# Editing a nanobody against a bacterial response regulator

The most distinctive residue of this site was the leucine that ends the target chain, a hydrophobic side chain lying beyond the last helix. The target was a bacterial response regulator transcription factor, possibly just one domain of it, and the binder was a nanobody. All structures and binding outcomes here were computed, not measured.

Target sequence: MGITQYAGEHALTERETDVLRQIADGRSNKQIARFLDLAEETVKTHVKNILAKLRADDRTHAVTIAVRRGIIEL

Starting nanobody: QVQLAESGGGLVQAGGSLRLSCAASGRLSSLGTIGWFRQAPGKERDFVAGILLRLNLVYYADSVKGRFTITRDNYKNTLYLQMDSLKPEDTAVYYCKGRTPLPDSDKVVYVWGQGTLVTVSS

Modelled complex:
């Protein structure tokens, strides 16, 4: 694919990228928790960290940033 | 499983327009993502435009932004790509791609159409 994770102190972890991809697929935190075998509270923490790292206003904005930067693909 | 079939390709002069269609065998709403890719001879398949259907978000590659418009008709289960101001570098086989996350797992199903050739002459 040739996608390079951006370098820097705010790069997403592999788990955070997994969560963000699930968000892009329109899944709820409850669904993500079930599919990734995580507590729902852990998913909420991942979402909070994703928003902070991408400087996104909400989860939809985070997906938009990630697609434009090539962090996730369509 | 959903199948995709492209149509509307052909020969057009530079500056002209074409509208491509991607007909789905099932409901578009069952897909998570649907979009257009293209492959010029000897090159890799490149993203053109797409929709994250569950989030209702539309994206365009920079090379086509402002010239191409993606739309859909949910009654006909068809995705369209309106291509205006065509350039010779737009010459490629255009593919429709669907990506469907399974409802009860983290697995996804991908489907590609067979492609439709667009040739833009100078």
């Amino acid at each position: 694919m040739g996608i390079t994770q951006y370098a820097g102190e705010h790069a997403l972890t592999e788990r955070e990228t997994d969560v963000l991809r699930q968000i892009a697929d329109g899944r709820s935190n409850k669904q993500i928790a079930r599919f990734l075998d995580l507590a729902e509270e852990t998913v909420k923490t991942h979402v909070k960290n994703i928003l902070a790292k991408l400087r996104a206003d909400d989860r939809t904005h985070a997906v938009t940033i990630a697609v434009r930067r090539g962090i996730i693909e369509l | 499983q959903v199948q995709l079939a492209e149509s509307g390709g052909g020969l057009v002069q530079a500056g002209g327009s074409l509208r491509l269609s991607c007909a789905a065998s099932g409901r578009l709403s069952s897909l998570g993502t649907i979009g257009w890719f293209r492959q010029a001879p000897g090159k890799e398949r490149d993203f053109v435009a797409g929709i994250l259907l569950r989030l209702n978000l539309v994206y365009y590659a920079d090379s086509v932004k402002g010239r191409f418009t993606i739309t859909r008709d949910n009654y006909k289960n068809t995705l369209y790509l309106q291509m205006d101001s065509l350039k010779p570098e737009d010459t490629a086989v255009y593919y429709c791609k669907g990506r469907t996350p399974l409802p009860d797992s983290d697995k996804v199903v991908y489907v590609w159409g067979q492609g439709t050739l667009v040739t833009v002459s100078s």

Numbering runs sequentially along each chain, without an antibody scheme. In the starting model, binder F47, L52, Y59 and K97 gathered around that leucine, target L74. Binder L55, L57 and Y59 lay along the target helix bearing T60, V63, T64 and V67, while CDR3 reached target D25, R27 and R34. Every edit was made to the binder.

## R99D and S105F

This mutant's affinity was estimated to be lower than the starting design's. In CDR3, R99 had formed a salt bridge with target D25, and S105 had hydrogen-bonded to the backbone of target R27. An aspartate might repel D25, but the mutant could not be placed reliably, so its contacts were unknown.

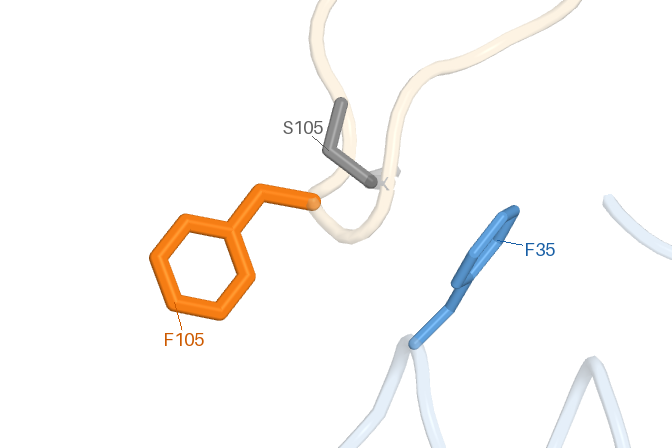
S105F near target F35, with the old side chain in gray, the new one in orange and the target in blue. Dashes in these pictures mark polar contacts in a single prediction; only those that persist from model to model count as bonds in the text.

## L57I and K97W

These edits yielded a predicted binder about equivalent to the start, which was retained. In CDR2, I57 kept the contact with target T60 and added V63. In CDR3, W97 traded lysine's hydrogen bond to the target L74 backbone for packing against that residue. Binder Y59 shifted from target T64 toward R68, so gains and losses may have cancelled.

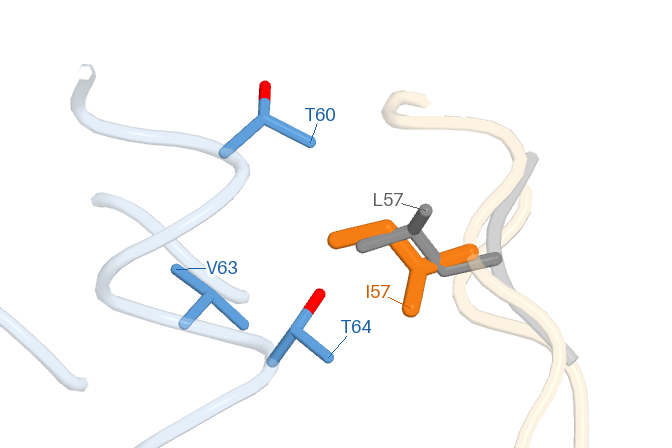
L57I with target T60, V63 and T64.

## Y59D and S105L

Predicted binding was essentially unchanged, and neither edit was kept. The CDR2 tyrosine had hydrogen-bonded to target T64 and covered T64, V67 and L74, whereas the short aspartate only grazed V67 and R68. L105 lost the hydrogen bond to target R27. New contacts from binder L102 to target R21 and D25 may have compensated.

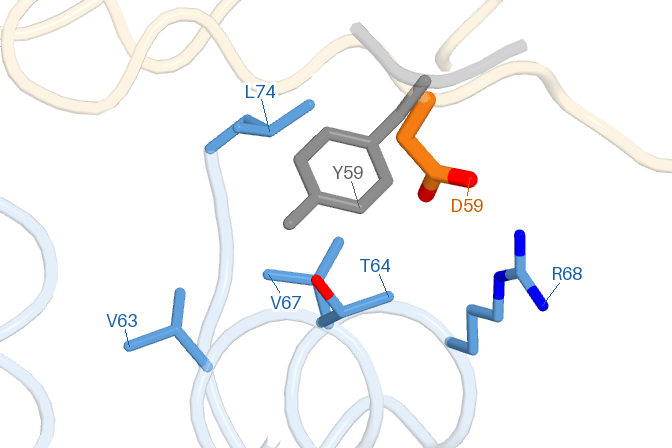
Y59D with target V63, T64, V67, R68 and L74.

## T33A and T100L

Affinity was estimated to be far higher than the starting design's, making this the best design so far. The contacts did not explain it: CDR1 position 33 only brushed target L74 before and after, and CDR3 position 100 had no stable contact either way. Replacing the beta-branched threonines may have helped the loops settle, but neither edit was tested alone.

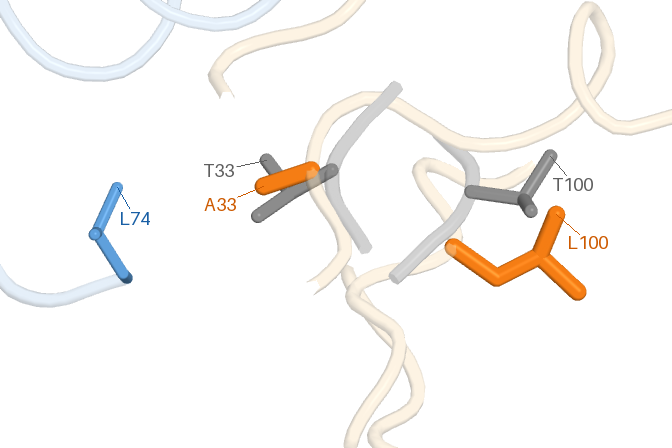
T33A and T100L, with target L74.

## Y59Q and V108N

This pair yielded a looser predicted binder than the best design so far. Q59 held only target V67, giving up the ring's contacts with T64 and L74, and N108 in CDR3 lost a faint contact with target D25. Binder L102 gained much the same contacts as in the Y59D mutant, yet they did not rescue this one.

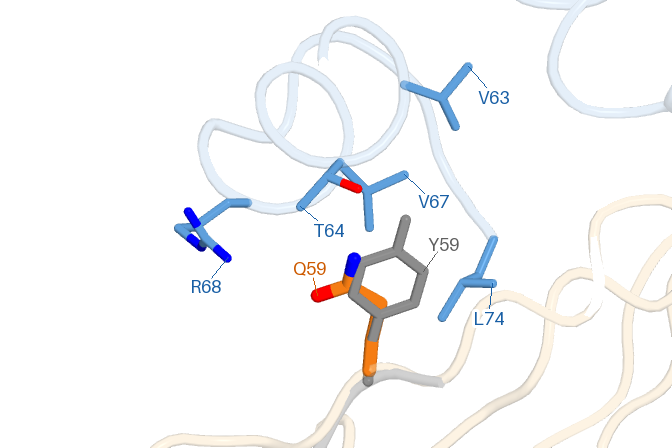
Y59Q with target V63, T64, V67, R68 and L74.

## G32N and Y59R

Predicted binding weakened relative to the best design so far. In CDR1, N32 improved on glycine's marginal contact, resting against target D25 and hydrogen-bonding to the A24 backbone. R59, however, retained only target V67, and binder L52 and L55 lost target L74 and A24, respectively. That lost hydrophobic packing may have outweighed the new hydrogen bonds, including those from binder R54.

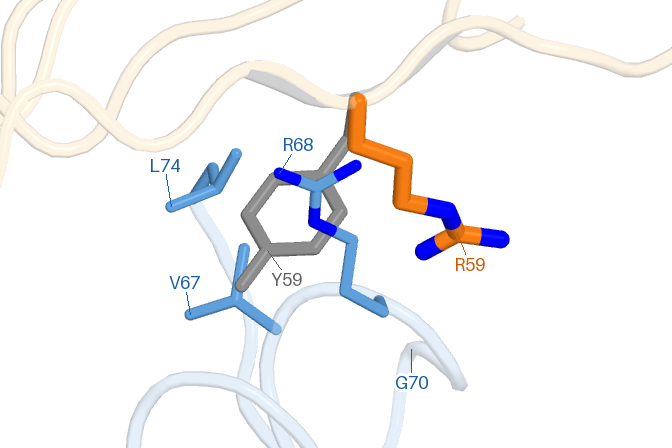
Y59R with target V67, R68, G70 and L74, the old binder superimposed on the new pose.

## L28I and G32L

This mutant's affinity was estimated to exceed that of the best design so far, and both CDR1 edits were carried forward. Position 28 had no stable target contact before or after, while L32 lay against target D25, which glycine had scarcely reached. CDR3 contacts also changed: D106 met target F35, while P101, L102 and D104 lost their interactions with target D25, R27 and R34. The added bulk at 32 was a plausible, though unisolated, cause of the gain.

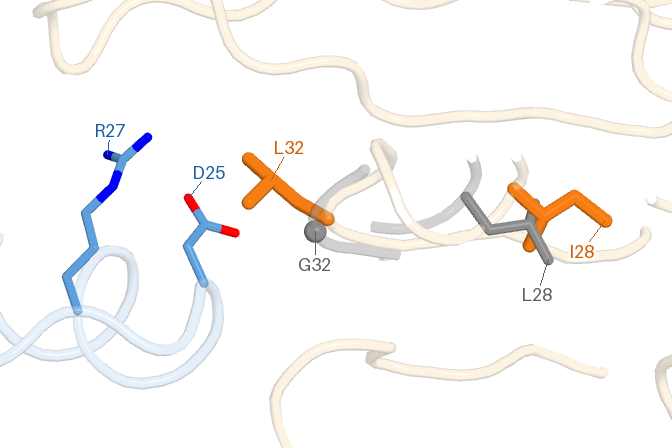
G32L and L28I, with target D25 and R27.

## L52V and S105Y

These edits yielded a much looser predicted binder than the best design so far. L52 in CDR2 had packed against target L74, and valine, one carbon shorter, only skimmed L74 and A24. Y105 gained a hydrogen bond to target R34 and packing with F35. A gap beside L74 may have cost more than these returned, although the tyrosine could itself have strained CDR3.

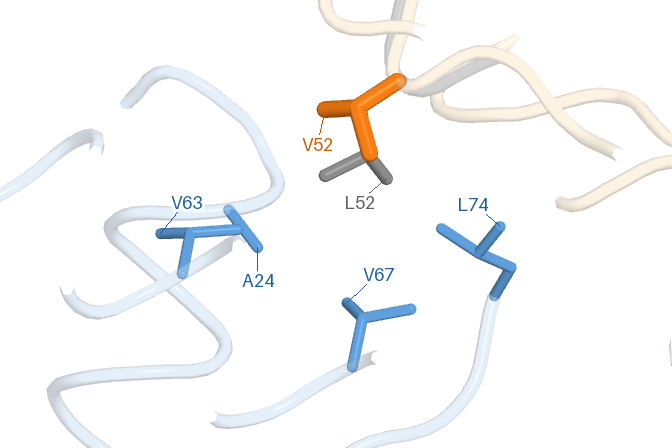
L52V with target A24, V63, V67 and L74.

## Y59L and R99N

Predicted binding fell below that of the best design so far. L59 still covered target T64 and V67 but lacked the hydrogen bond and the reach to L74. Neutral N99 gave up the salt bridge to target D25. Either loss could have mattered, and a new salt bridge from binder D62 to target R68 did not make up the difference.

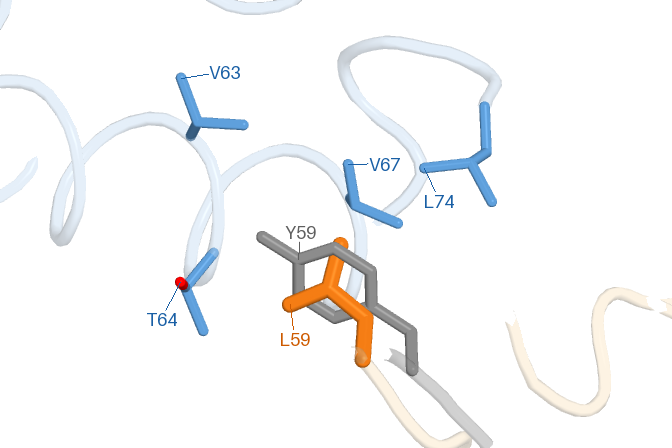
Y59L with target V63, T64, V67 and L74.

## R54K and D106P

Affinity was estimated to be close to that of the best design so far, which stayed in place. In CDR2, K54 preserved packing on target D25 and G26. It lost arginine's hydrogen bond to the D25 backbone but also its unfavorable closeness to the positive target R27, perhaps an even trade. In CDR3, P106 rested on target F35 as aspartate had.

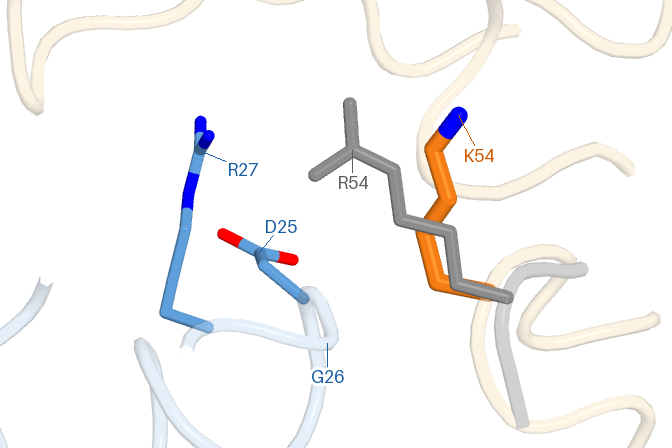
R54K with target D25, G26 and R27.

## L55S and R99K

This combination yielded a far looser predicted binder than the best design so far. L55 in CDR2 had lain against target A24 and V63, and the small, polar serine lost both. Binder R54 also let go of target D25. Since K99 preserved the salt bridge to D25, the uncovered hydrophobic patch was the likelier cause, though lysine was not shown to be harmless.

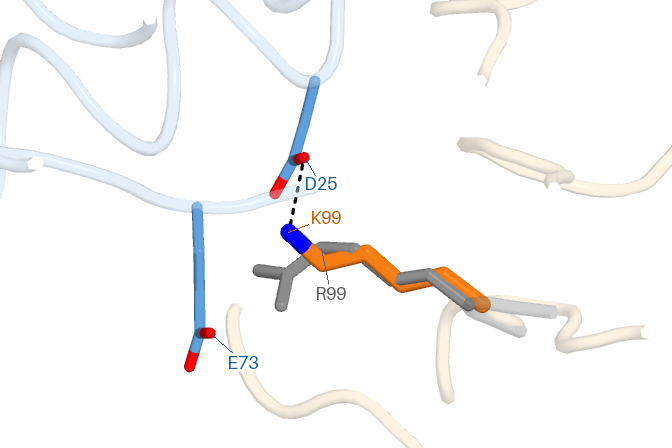
R99K with target D25 and E73.

## L57F and S105I

Predicted binding was much weaker than for the best design so far. F57 lay against target T64 instead of T60, and binder Y59 lost its hydrogen bond to T64, while R54 lost its bond to the target D25 backbone. I105, like the serine, was barely in contact. The bulky ring may have unsettled CDR2 on the helix.

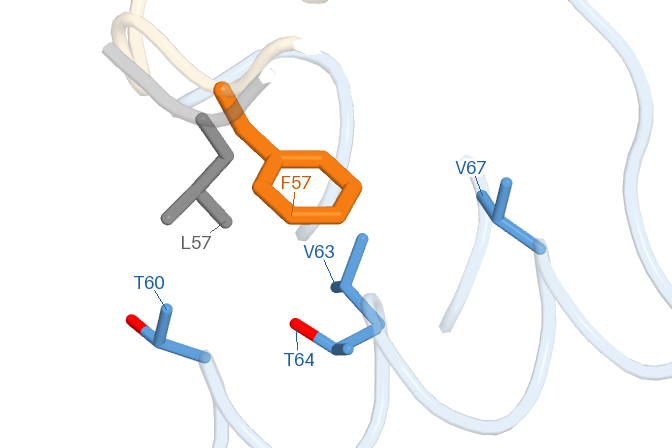
L57F with target T60, V63, T64 and V67.

## L32I and Y59S

Affinity was estimated to be far below that of the best design so far. I32 still sat against target D25, but S59 only grazed T64, V67 and R68, despite binder A33, F37 and F47 gaining contacts with target L74 or V67. Losing the ring was the visible change, yet the Y59D mutant had tolerated that on an earlier background, so isoleucine's branching may also have contributed.

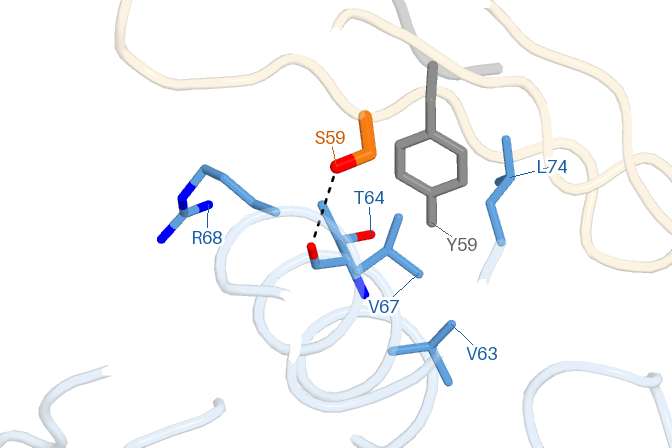
Y59S with target V63, T64, V67, R68 and L74.

## L57I and R99S

These edits yielded a much looser predicted binder than the best design so far. I57 again contacted target T60 and V63, and binder Y59 again lost T64. S99 made no stable contact, abandoning the salt bridge to target D25. Because L57I had appeared in a neutral mutant, R99S was the stronger suspect, although the background and partner edit differed.

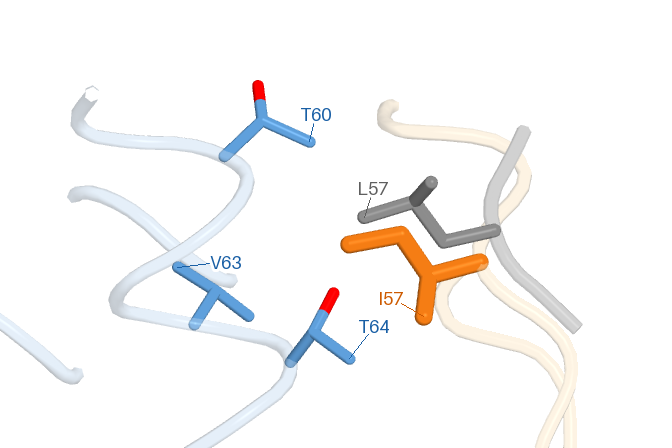
L57I with target T60, V63 and T64.

## S105T and D106P

Predicted binding was about level with the best design so far, and the edits were not adopted. T105 brushed target R27 and F35 just as serine had, and P106 again kept the F35 contact. This edge of the interface apparently did not need a negative charge at 106.

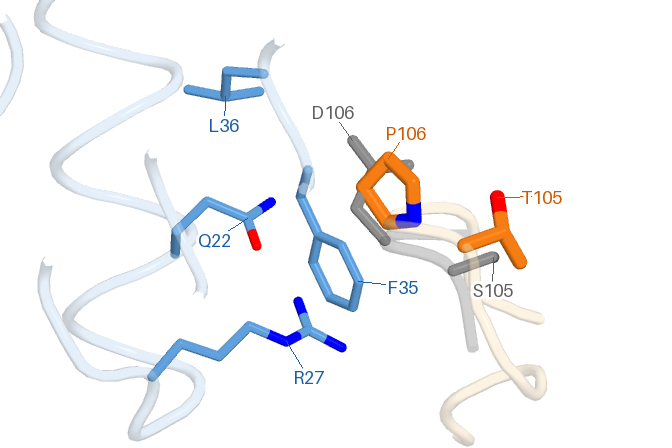
D106P and S105T, with target Q22, R27, F35 and L36.

## Y59I and D106Y

This mutant's affinity was estimated to be near that of the best design so far, which was retained. I59 covered target T64 and V67 but lost the hydrogen bond and L74, while Y106 maintained contact with target F35. Binder A33 and F37 closed on target L74, and F47 on V67. Similar gains had failed to rescue the Y59S mutant, so isoleucine's own packing may have mattered.

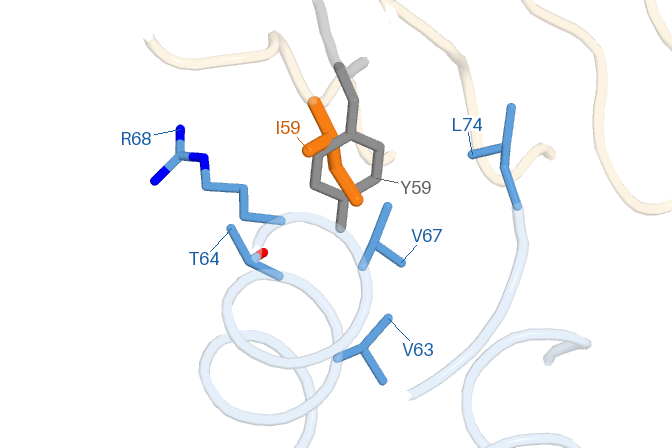
Y59I with target V63, T64, V67, R68 and L74.

## The final design

The best design overall carried L28I, G32L, T33A and T100L. It was predicted to bind far better than the start, with a confidently modelled interface.

Final nanobody: QVQLAESGGGLVQAGGSLRLSCAASGRISSLLAIGWFRQAPGKERDFVAGILLRLNLVYYADSVKGRFTITRDNYKNTLYLQMDSLKPEDTAVYYCKGRLPLPDSDKVVYVWGQGTLVTVSS

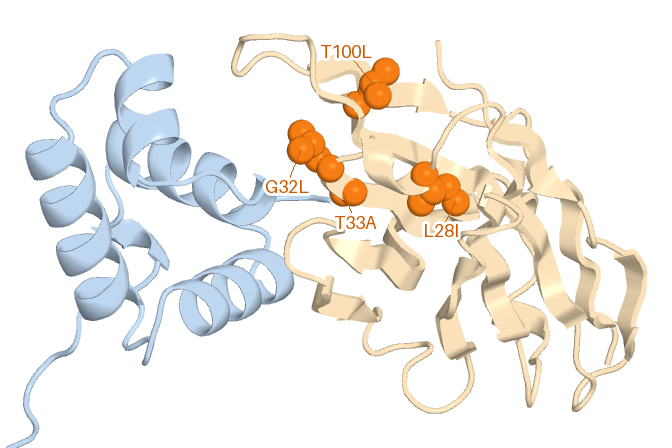
The final complex, with the target in pale blue, the binder in pale orange and the side chains changed from the start as orange spheres.

## What the target wants from a binder

The predictions favored hydrophobic cover for target L74 and the neighboring helix: binder F47 and L52 against L74, L55 against A24 and V63, and L57 against T60. Tyrosine at 59 bridged T64, V67 and L74. No replacement there accompanied a gain, though mutants with isoleucine or aspartate held level. K97 bonded to the L74 backbone, but a mutant with tryptophan there also held level.

At target D25, the models favored arginine at binder 99 for the salt bridge, leucine at 32 for packing, and a long basic side chain at 54. A33 and L100 were worth keeping together, since they brought the largest predicted gain despite making little direct contact. Position 106, against target F35, accepted aspartate, proline or tyrosine.

The predictions argued against shrinking 52 or 55, placing an aromatic ring at 57 or 105, and replacing R99. Extra hydrogen bonds did not rescue mutants that had lost hydrophobic packing. Because every edit came paired with another, these preferences remain inferences.